Side-chain changes in a minibinder against a Bacteroidales RloB-like protein

The starting design was a 92-residue minibinder that laid its four-stranded sheet against an RloB-like protein from Bacteroidales.

Starting design: MHARIETLEELDAFKAEFQARAAKAIEEGDFEDDDIEEFREEAEEAFADARAAVEAGNVVLGSIQVWEDGDVELEFQYRRGGKLYVFSAELS

Target, possibly one domain of the full protein: MRERREAFRDARLIVIASEGKATERIYFKALAKEYTNPRVHVHILERSIDEQNNSSPEHVLKQLNDYKSQYELEADDELWLVADKDRWTEAMLSRVATECSQEVAMHMALSNPCFELWLLLHIEDAASLPPEEQKQWMENRRKSRNADPYLKVRLRKNMGSYHESSYDALALIAHVEDAIERARALDENPNDRWPQTLGTRVYLLAESVMNRN

Predicted complex (target, then binder):
Amino acid sequence: MRERREAFRDARLIVIASEGKATERIYFKALAKEYTNPRVHVHILERSIDEQNNSSPEHVLKQLNDYKSQYELEADDELWLVADKDRWTEAMLSRVATECSQEVAMHMALSNPCFELWLLLHIEDAASLPPEEQKQWMENRRKSRNADPYLKVRLRKNMGSYHESSYDALALIAHVEDAIERARALDENPNDRWPQTLGTRVYLLAESVMNRN
Amino acid sequence: MHARIETLEELDAFKAEFQARAAKAIEEGDFEDDDIEEFREEAEEAFADARAAVEAGNVVLGSIQVWEDGDVELEFQYRRGGKLYVFSAELS
Repeated sequence: MRERREAFRDARLIVIASEGKATERIYFKALAKEYTNPRVHVHILERSIDEQNNSSPEHVLKQLNDYKSQYELEADDELWLVADKDRWTEAMLSRVATECSQEVAMHMALSNPCFELWLLLHIEDAASLPPEEQKQWMENRRKSRNADPYLKVRLRKNMGSYHESSYDALALIAHVEDAIERARALDENPNDRWPQTLGTRVYLLAESVMNRN
Repeated sequence: MHARIETLEELDAFKAEFQARAAKAIEEGDFEDDDIEEFREEAEEAFADARAAVEAGNVVLGSIQVWEDGDVELEFQYRRGGKLYVFSAELS
């Protein structure tokens, strides 16, 4: 019998599927690598580059359901749907959230307005900003049709350089503990299915990847 | 792509799919020769481990993911006795 590589371990599986192309993958791959743990294995799903279409939360949910149909989950395994609030209708998000709530292993980590908020929380304490500034973050407006949204511009300014498909996730992850505390401080109603105002549930996923449950 | 692998025939079909996807990604990418060689060695080891797992009667989940930046990830997972076993290869 050949000796096994990597893990003979009593590990729980964390499956992450997101609507983003590279941004979330870069972050969670780096987080899992930085917080390597024999009790956790992180598996990130992404669409094949040959697939047409889209990153809607319903498509992400289908990816997780397809994965679940092929793999027998243990009680501690987790499936995480990562999504942005600002791109989708409340009706779609509600349908997806309802389905996630019917499966014990399935979780939704929605960011209001978007994942870049989670990245920014590694650098700035949004809850301590004036209400007018928090409103700018929540609205996440573009100054013109071809301009980037507010949070992306702010992130680029803070980091010196930022591209959603190639950024220094390790530099951000050095501050992940601060990000978790800052996200929790924003999350005024943690029992809501997602933050109704400026906020992100990604901190719950990050805690799980870091084995902090 | 993900596949539930229960037989050596299914593993062979998955390997053919992997070879096609990896060859395309390598042709289209800008990877160093040393990285490609390491990837191929890791992939052969992962397929050998997956083969042994299937021969022992386990059900293996295989995944081949080609990311937008051209990176290729191969992974096999299975559970036995409550323990998770993972074999992988990555080209980046």

All structures here were predicted, and every outcome was computed from them rather than measured.

The binder's Gln65 hydrogen-bonded to the backbone of target Ile44 and Glu46, with its Trp67 alongside. Acidic binder side chains faced target Arg25 and Lys29, while binder Leu61 rested against target Tyr67, Gln70 and Tyr71. Binder Glu75 bonded to target His41 and His43, and binder Arg79 paired with target Asp77. Each design below was built on the best one so far, called the baseline. Residues are the binder's unless marked as the target's.

Leucine in place of Glu68 left the prediction about level and was not kept. This loop residue gave up its contact with target Lys21 and only grazed target Gly20, Glu46 and Gln52, apparently finding little to bury itself against.

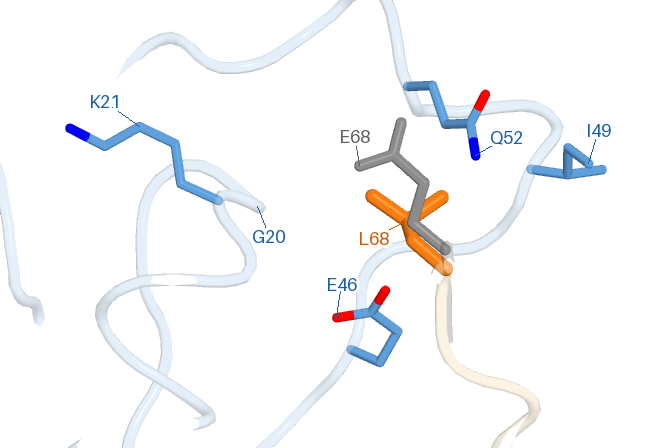
Leucine (orange) in place of Glu68 (gray), with target Gly20, Lys21, Glu46 and Gln52 in blue. Here and below, any dashes link polar atoms that lie close in one sampled model; some don't hold up in repeat predictions, and the text doesn't count them.

Valine in place of Ala3 and aspartate in place of Glu42 gave a predicted gain and became the baseline. Position 3 brushed target Gln70 before and after. On the second helix, Asp42 formed a salt bridge with target Arg2, where glutamate had lacked a steady partner. That pairing may have helped, but the changes were not tested separately.

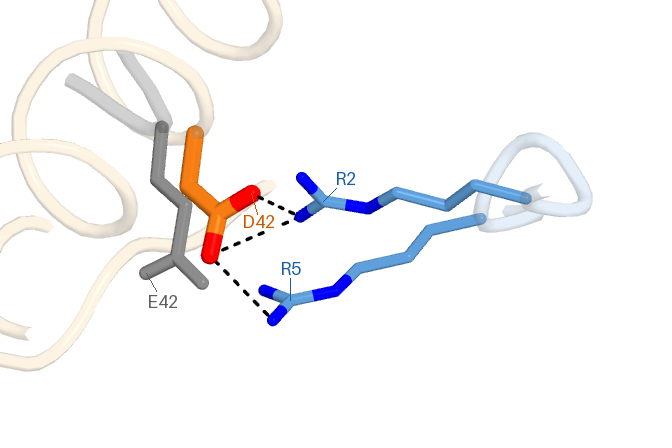
Aspartate in place of Glu42, with target Arg2 and Arg5.

Serine in place of Arg4, with glutamate in place of Asp71, brought a predicted loss. The short serine dropped arginine's hydrogen bond to the backbone of target Gln70. Glu71 reached target Lys29 as well as Arg25, so an extra salt bridge was not enough to carry the pair.

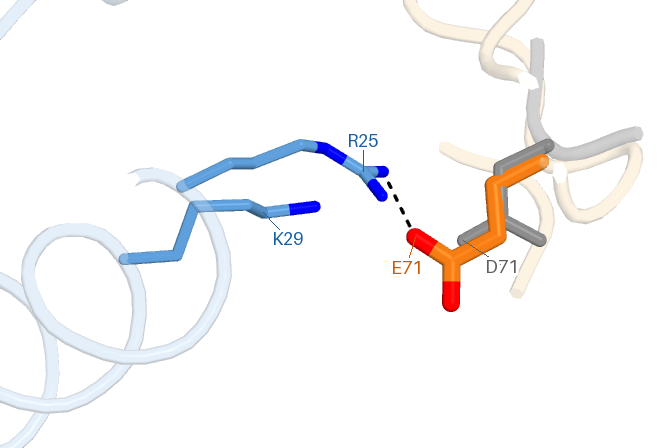
Glutamate in place of Asp71, with target Arg25 and Lys29.

With phenylalanine in place of Leu61 and isoleucine in place of Gln77, the prediction hardly moved, and the baseline stood. Both positions lost contact with target Tyr67, including glutamine's hydrogen bond, and both new side chains lay against target Tyr71. Nonpolar packing may have roughly repaid what was lost.

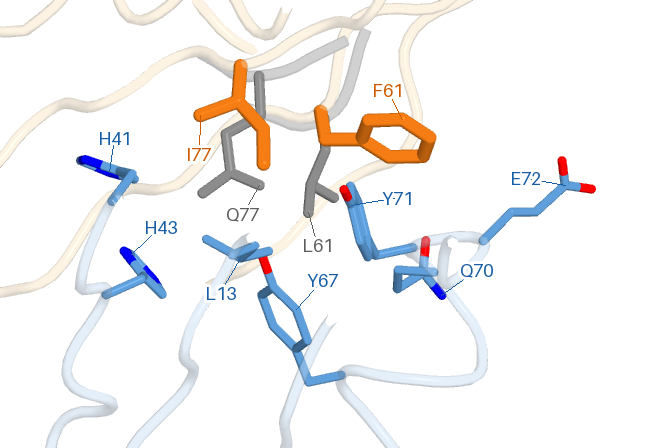
Phenylalanine in place of Leu61 and isoleucine in place of Gln77, with target Tyr67, Gln70 and Tyr71.

Phenylalanine in place of Trp67 produced a predicted gain and was carried forward. The smaller ring stayed against target Arg25 and Glu46 but left target Ile44 and Leu45. Nearby salt bridges shifted: Asp71 replaced Glu73 at target Lys29, and Glu90 picked up target Arg25. The backbone of Met1 also bonded to target Glu46. Less bulk perhaps let the surrounding polar groups settle better.

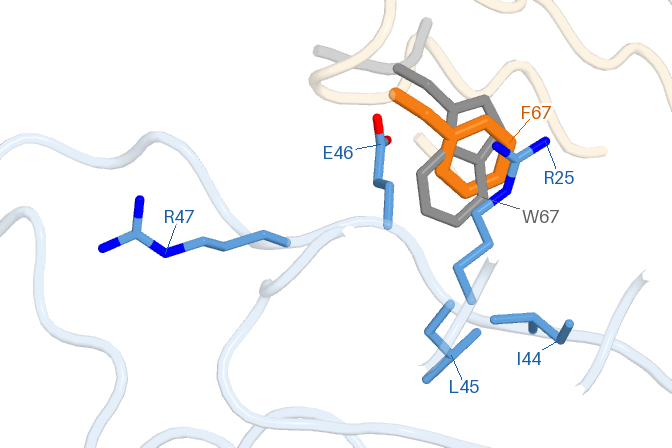
Phenylalanine in place of Trp67, with target Arg25, Ile44, Leu45 and Glu46.

Histidine in place of Gln65 came out as a predicted loss. It kept the hydrogen bond to the backbone of target Ile44 but not the one to target Glu46. Glutamine's flexible amide can donate and accept at once, and the ring probably could not match that geometry.

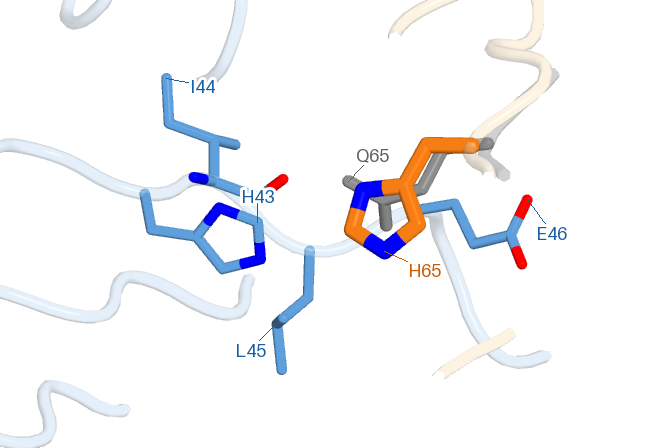
Histidine in place of Gln65, with target Ile44, Leu45 and Glu46.

One design put tryptophan in place of Glu45, asparagine in place of Glu75, tyrosine in place of Arg79 and asparagine in place of Tyr85. The predicted loss was large. The binder sat differently, and none of the new residues held a steady contact. Losing Glu75's bonds to target His41 and His43 and Arg79's salt bridge to target Asp77 was a likely cause, since the other two positions had made little or no contact.

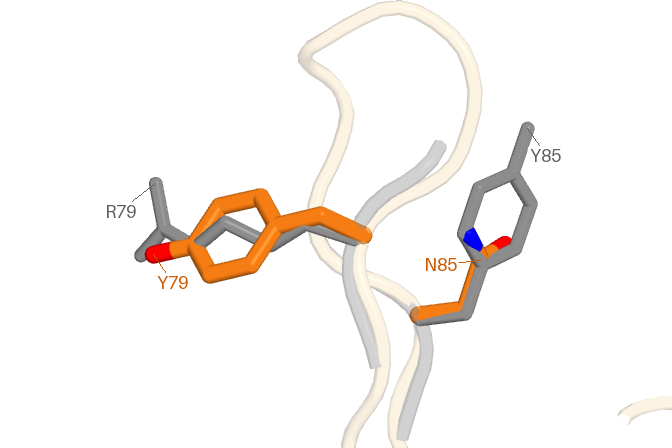
Tyrosine in place of Arg79 and asparagine in place of Tyr85, with the old binder laid onto the new pose and no target residue near enough to draw.

Tryptophan in place of Gln65 and tyrosine in place of Glu68 led to a large predicted loss. Trp65 lay along the target strand without glutamine's bonds to its backbone. Tyr68 traded a salt bridge that glutamate had by then formed with target Arg47 for contact with target Ala22 and Ser165. Met1 and His2 lost hydrogen bonds too, suggesting that aromatic bulk was a poor substitute for these polar links.

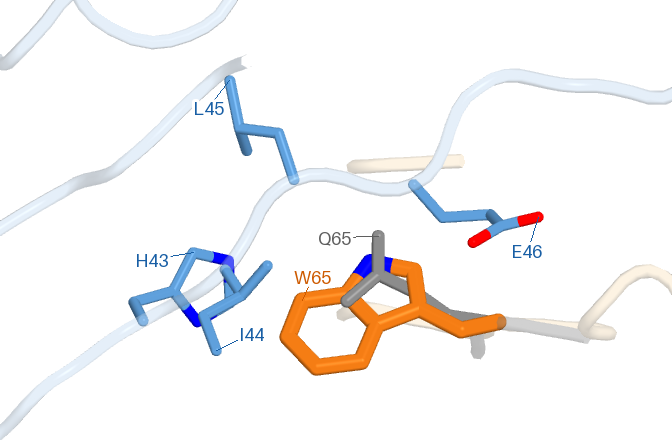
Tryptophan in place of Gln65, with target His43, Ile44 and Glu46.

Aspartate in place of Tyr85 plus tryptophan in place of Phe87 registered a predicted loss. Asp85 came just within reach of target Ala7, Trp87 gave up faint contacts with target Arg4 and Arg5, and Met1 lost its bond to target Glu46. These small shifts did not clearly explain the result.

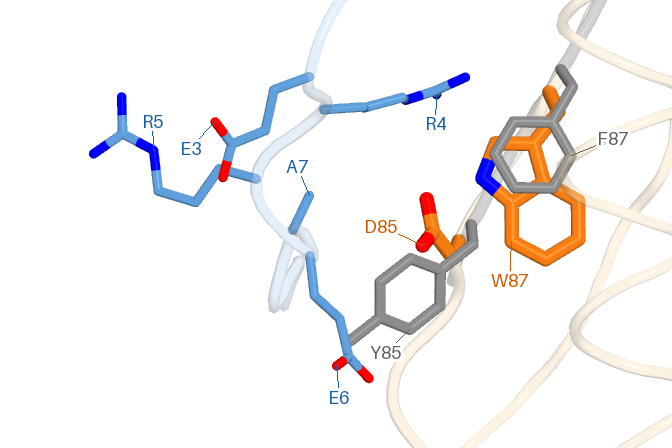
Aspartate in place of Tyr85 and tryptophan in place of Phe87, with target Arg4, Arg5 and Ala7.

For tyrosine in place of Arg79 with tryptophan in place of Phe87, a large loss was predicted. The binder shifted to another pose, with neither ring steadily engaged. Neutral tyrosine could not replace arginine's salt bridge to target Asp77, and the contact with target Glu74 went too. Both designs carrying Tyr79 had moved, whereas the earlier Trp87 design had not, which suggested that Arg79 was an anchor.

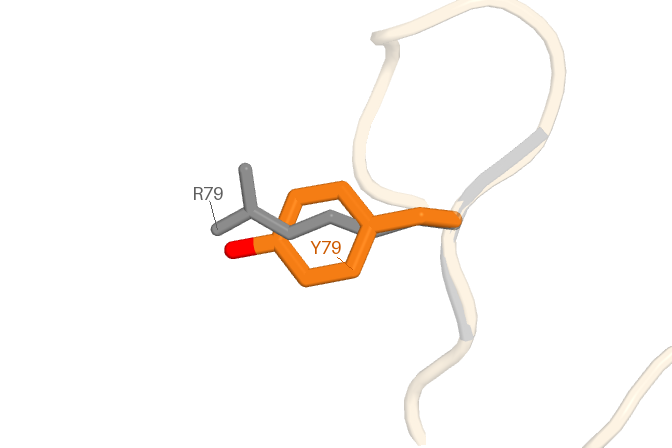
Tyrosine in place of Arg79, with the old binder overlaid on the new pose and no target residue within drawing range.

Alanine in place of Val3, glutamine in place of Arg4, glutamate in place of Asp42 and tryptophan in place of Phe67 together gave a large predicted loss. Tryptophan regained target Ile44 and Leu45, but Gln4 lacked arginine's bond to the backbone of target Gln70. The design also undid both earlier gains, so position 4 could not be blamed alone.

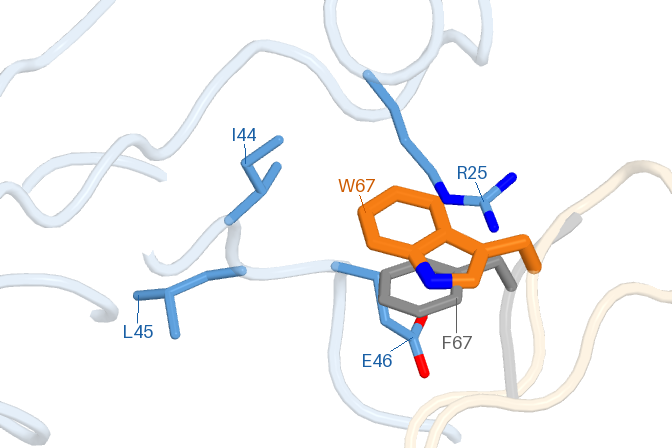
Tryptophan in place of Phe67, with target Arg25, Ile44, Leu45 and Glu46.

Valine in place of His2, glutamine in place of Glu45, tryptophan in place of Leu61 and glutamate in place of Tyr85 resulted in a steep predicted loss. Valine could not keep histidine's hydrogen bond to target His43. Trp61 spread over target Gln70, Tyr71 and Glu72 and bonded to the backbone there, while Arg4 and Gln77 lost their bonds to target Gln70 and Tyr67, respectively. The large ring may have displaced its neighbours.

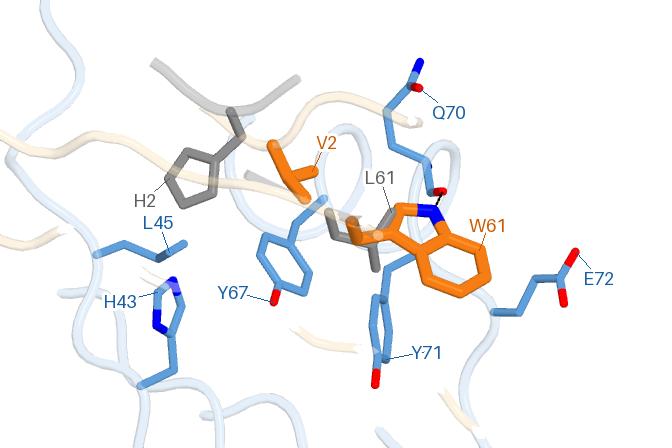
Valine in place of His2 and tryptophan in place of Leu61, with target His43, Tyr67, Gln70, Tyr71 and Glu72.

Asparagine in place of Asp49, threonine in place of Leu61, valine in place of Gln77 and threonine in place of Ala89 yielded a predicted gain, and all four entered the baseline. Thr61 kept leucine's contact with target Tyr71 and added a hydrogen bond to the backbone of target Gln70, a residue that Arg4 now bonded through its own backbone. Val77 exchanged a bond to target Tyr67 for packing against target Tyr71. Positions 49 and 89 had no steady contacts, so the compact pair at 61 and 77 was the likelier source of the gain, though neither change was isolated.

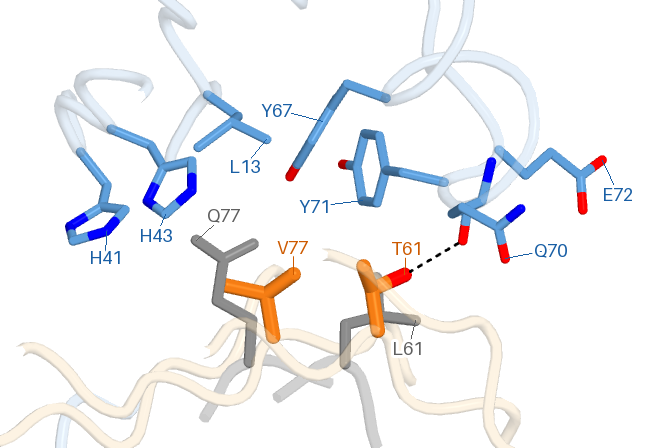
Threonine in place of Leu61 and valine in place of Gln77, with target Tyr67, Gln70 and Tyr71.

Tyrosine in place of Gln65 meant a predicted loss. It hydrogen-bonded to target His43 instead of the backbone of target Ile44 and Glu46, and His2 lost its own bond to that histidine. Again a ring seemed unable to reproduce the amide's hold on the strand.

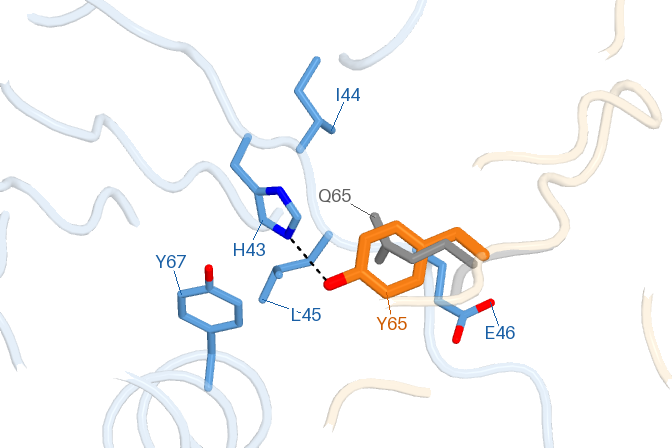
Tyrosine in place of Gln65, with target His43, Ile44, Leu45 and Glu46.

When tyrosine in place of Gln65 was joined by tyrosine in place of Val66, the predicted loss was large. The binder could not be placed reliably, so no new contacts could be read. Val66 had bonded through its backbone to target Glu46, and a second bulky ring may have further disturbed this stretch of strand.

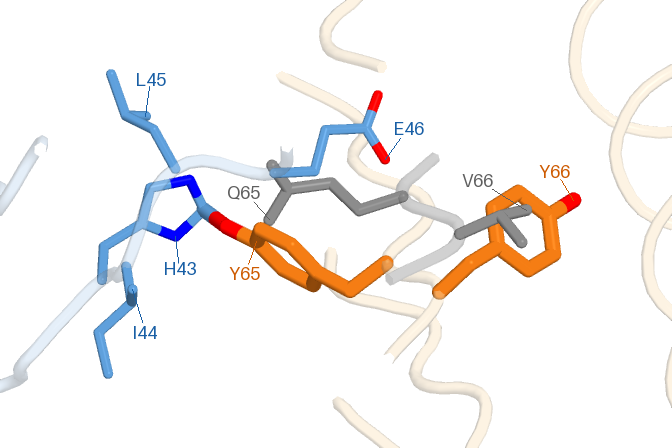
Tyrosines in place of Gln65 and Val66, with target His43, Ile44, Leu45 and Glu46.

Serine in place of Glu68 and tyrosine in place of Gly82 showed a predicted loss. Both loop positions only skimmed the target before and after, though the bond from His2 to target His43 gave way to simple contact. The loop may have needed glycine's flexibility, but the contacts left the cause unclear.

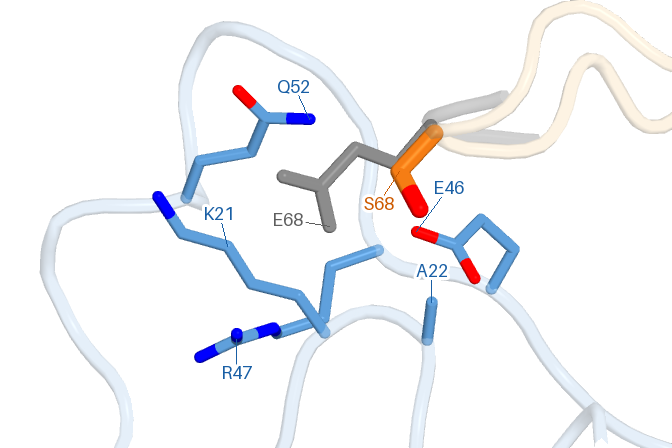
Serine in place of Glu68, with target Lys21, Ala22, Glu46 and Arg47.

The best design overall carried Val3, Asp42, Asn49, Thr61, Phe67, Val77 and Thr89. It represented a large predicted gain over the start, and its interface was modelled with confidence.

Best design: MHVRIETLEELDAFKAEFQARAAKAIEEGDFEDDDIEEFREDAEEAFANARAAVEAGNVVTGSIQVFEDGDVELEFVYRRGGKLYVFSTELS

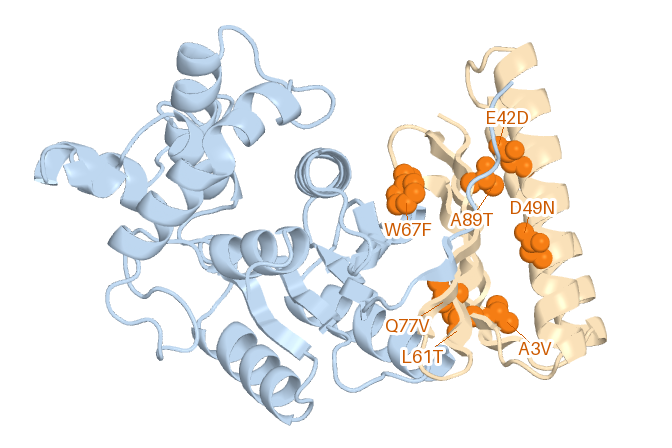
The final complex, with the target pale blue, the binder pale orange and side chains that differ from the start as orange spheres.

Against this target, the predictions favored keeping a set of polar anchors: glutamine at 65 for the backbone of target Ile44 and Glu46, arginine at 79 for target Asp77, histidine at 2 for target His43, and glutamate at 75 for target His41 and His43. Of these, only position 65 was tested alone. They preferred phenylalanine to tryptophan at 67 and, on evidence from combined changes, compact threonine and valine at 61 and 77 beside target Gln70 and Tyr71. The favored design also set acidic residues at 69, 71 and 90 against the patch formed by target Arg25 and Lys29, and at 38 and 42 against target Arg2. The predictions argued against rings at 65, added bulk at 66, and designs that gave up the binder's Arg4 or Arg79.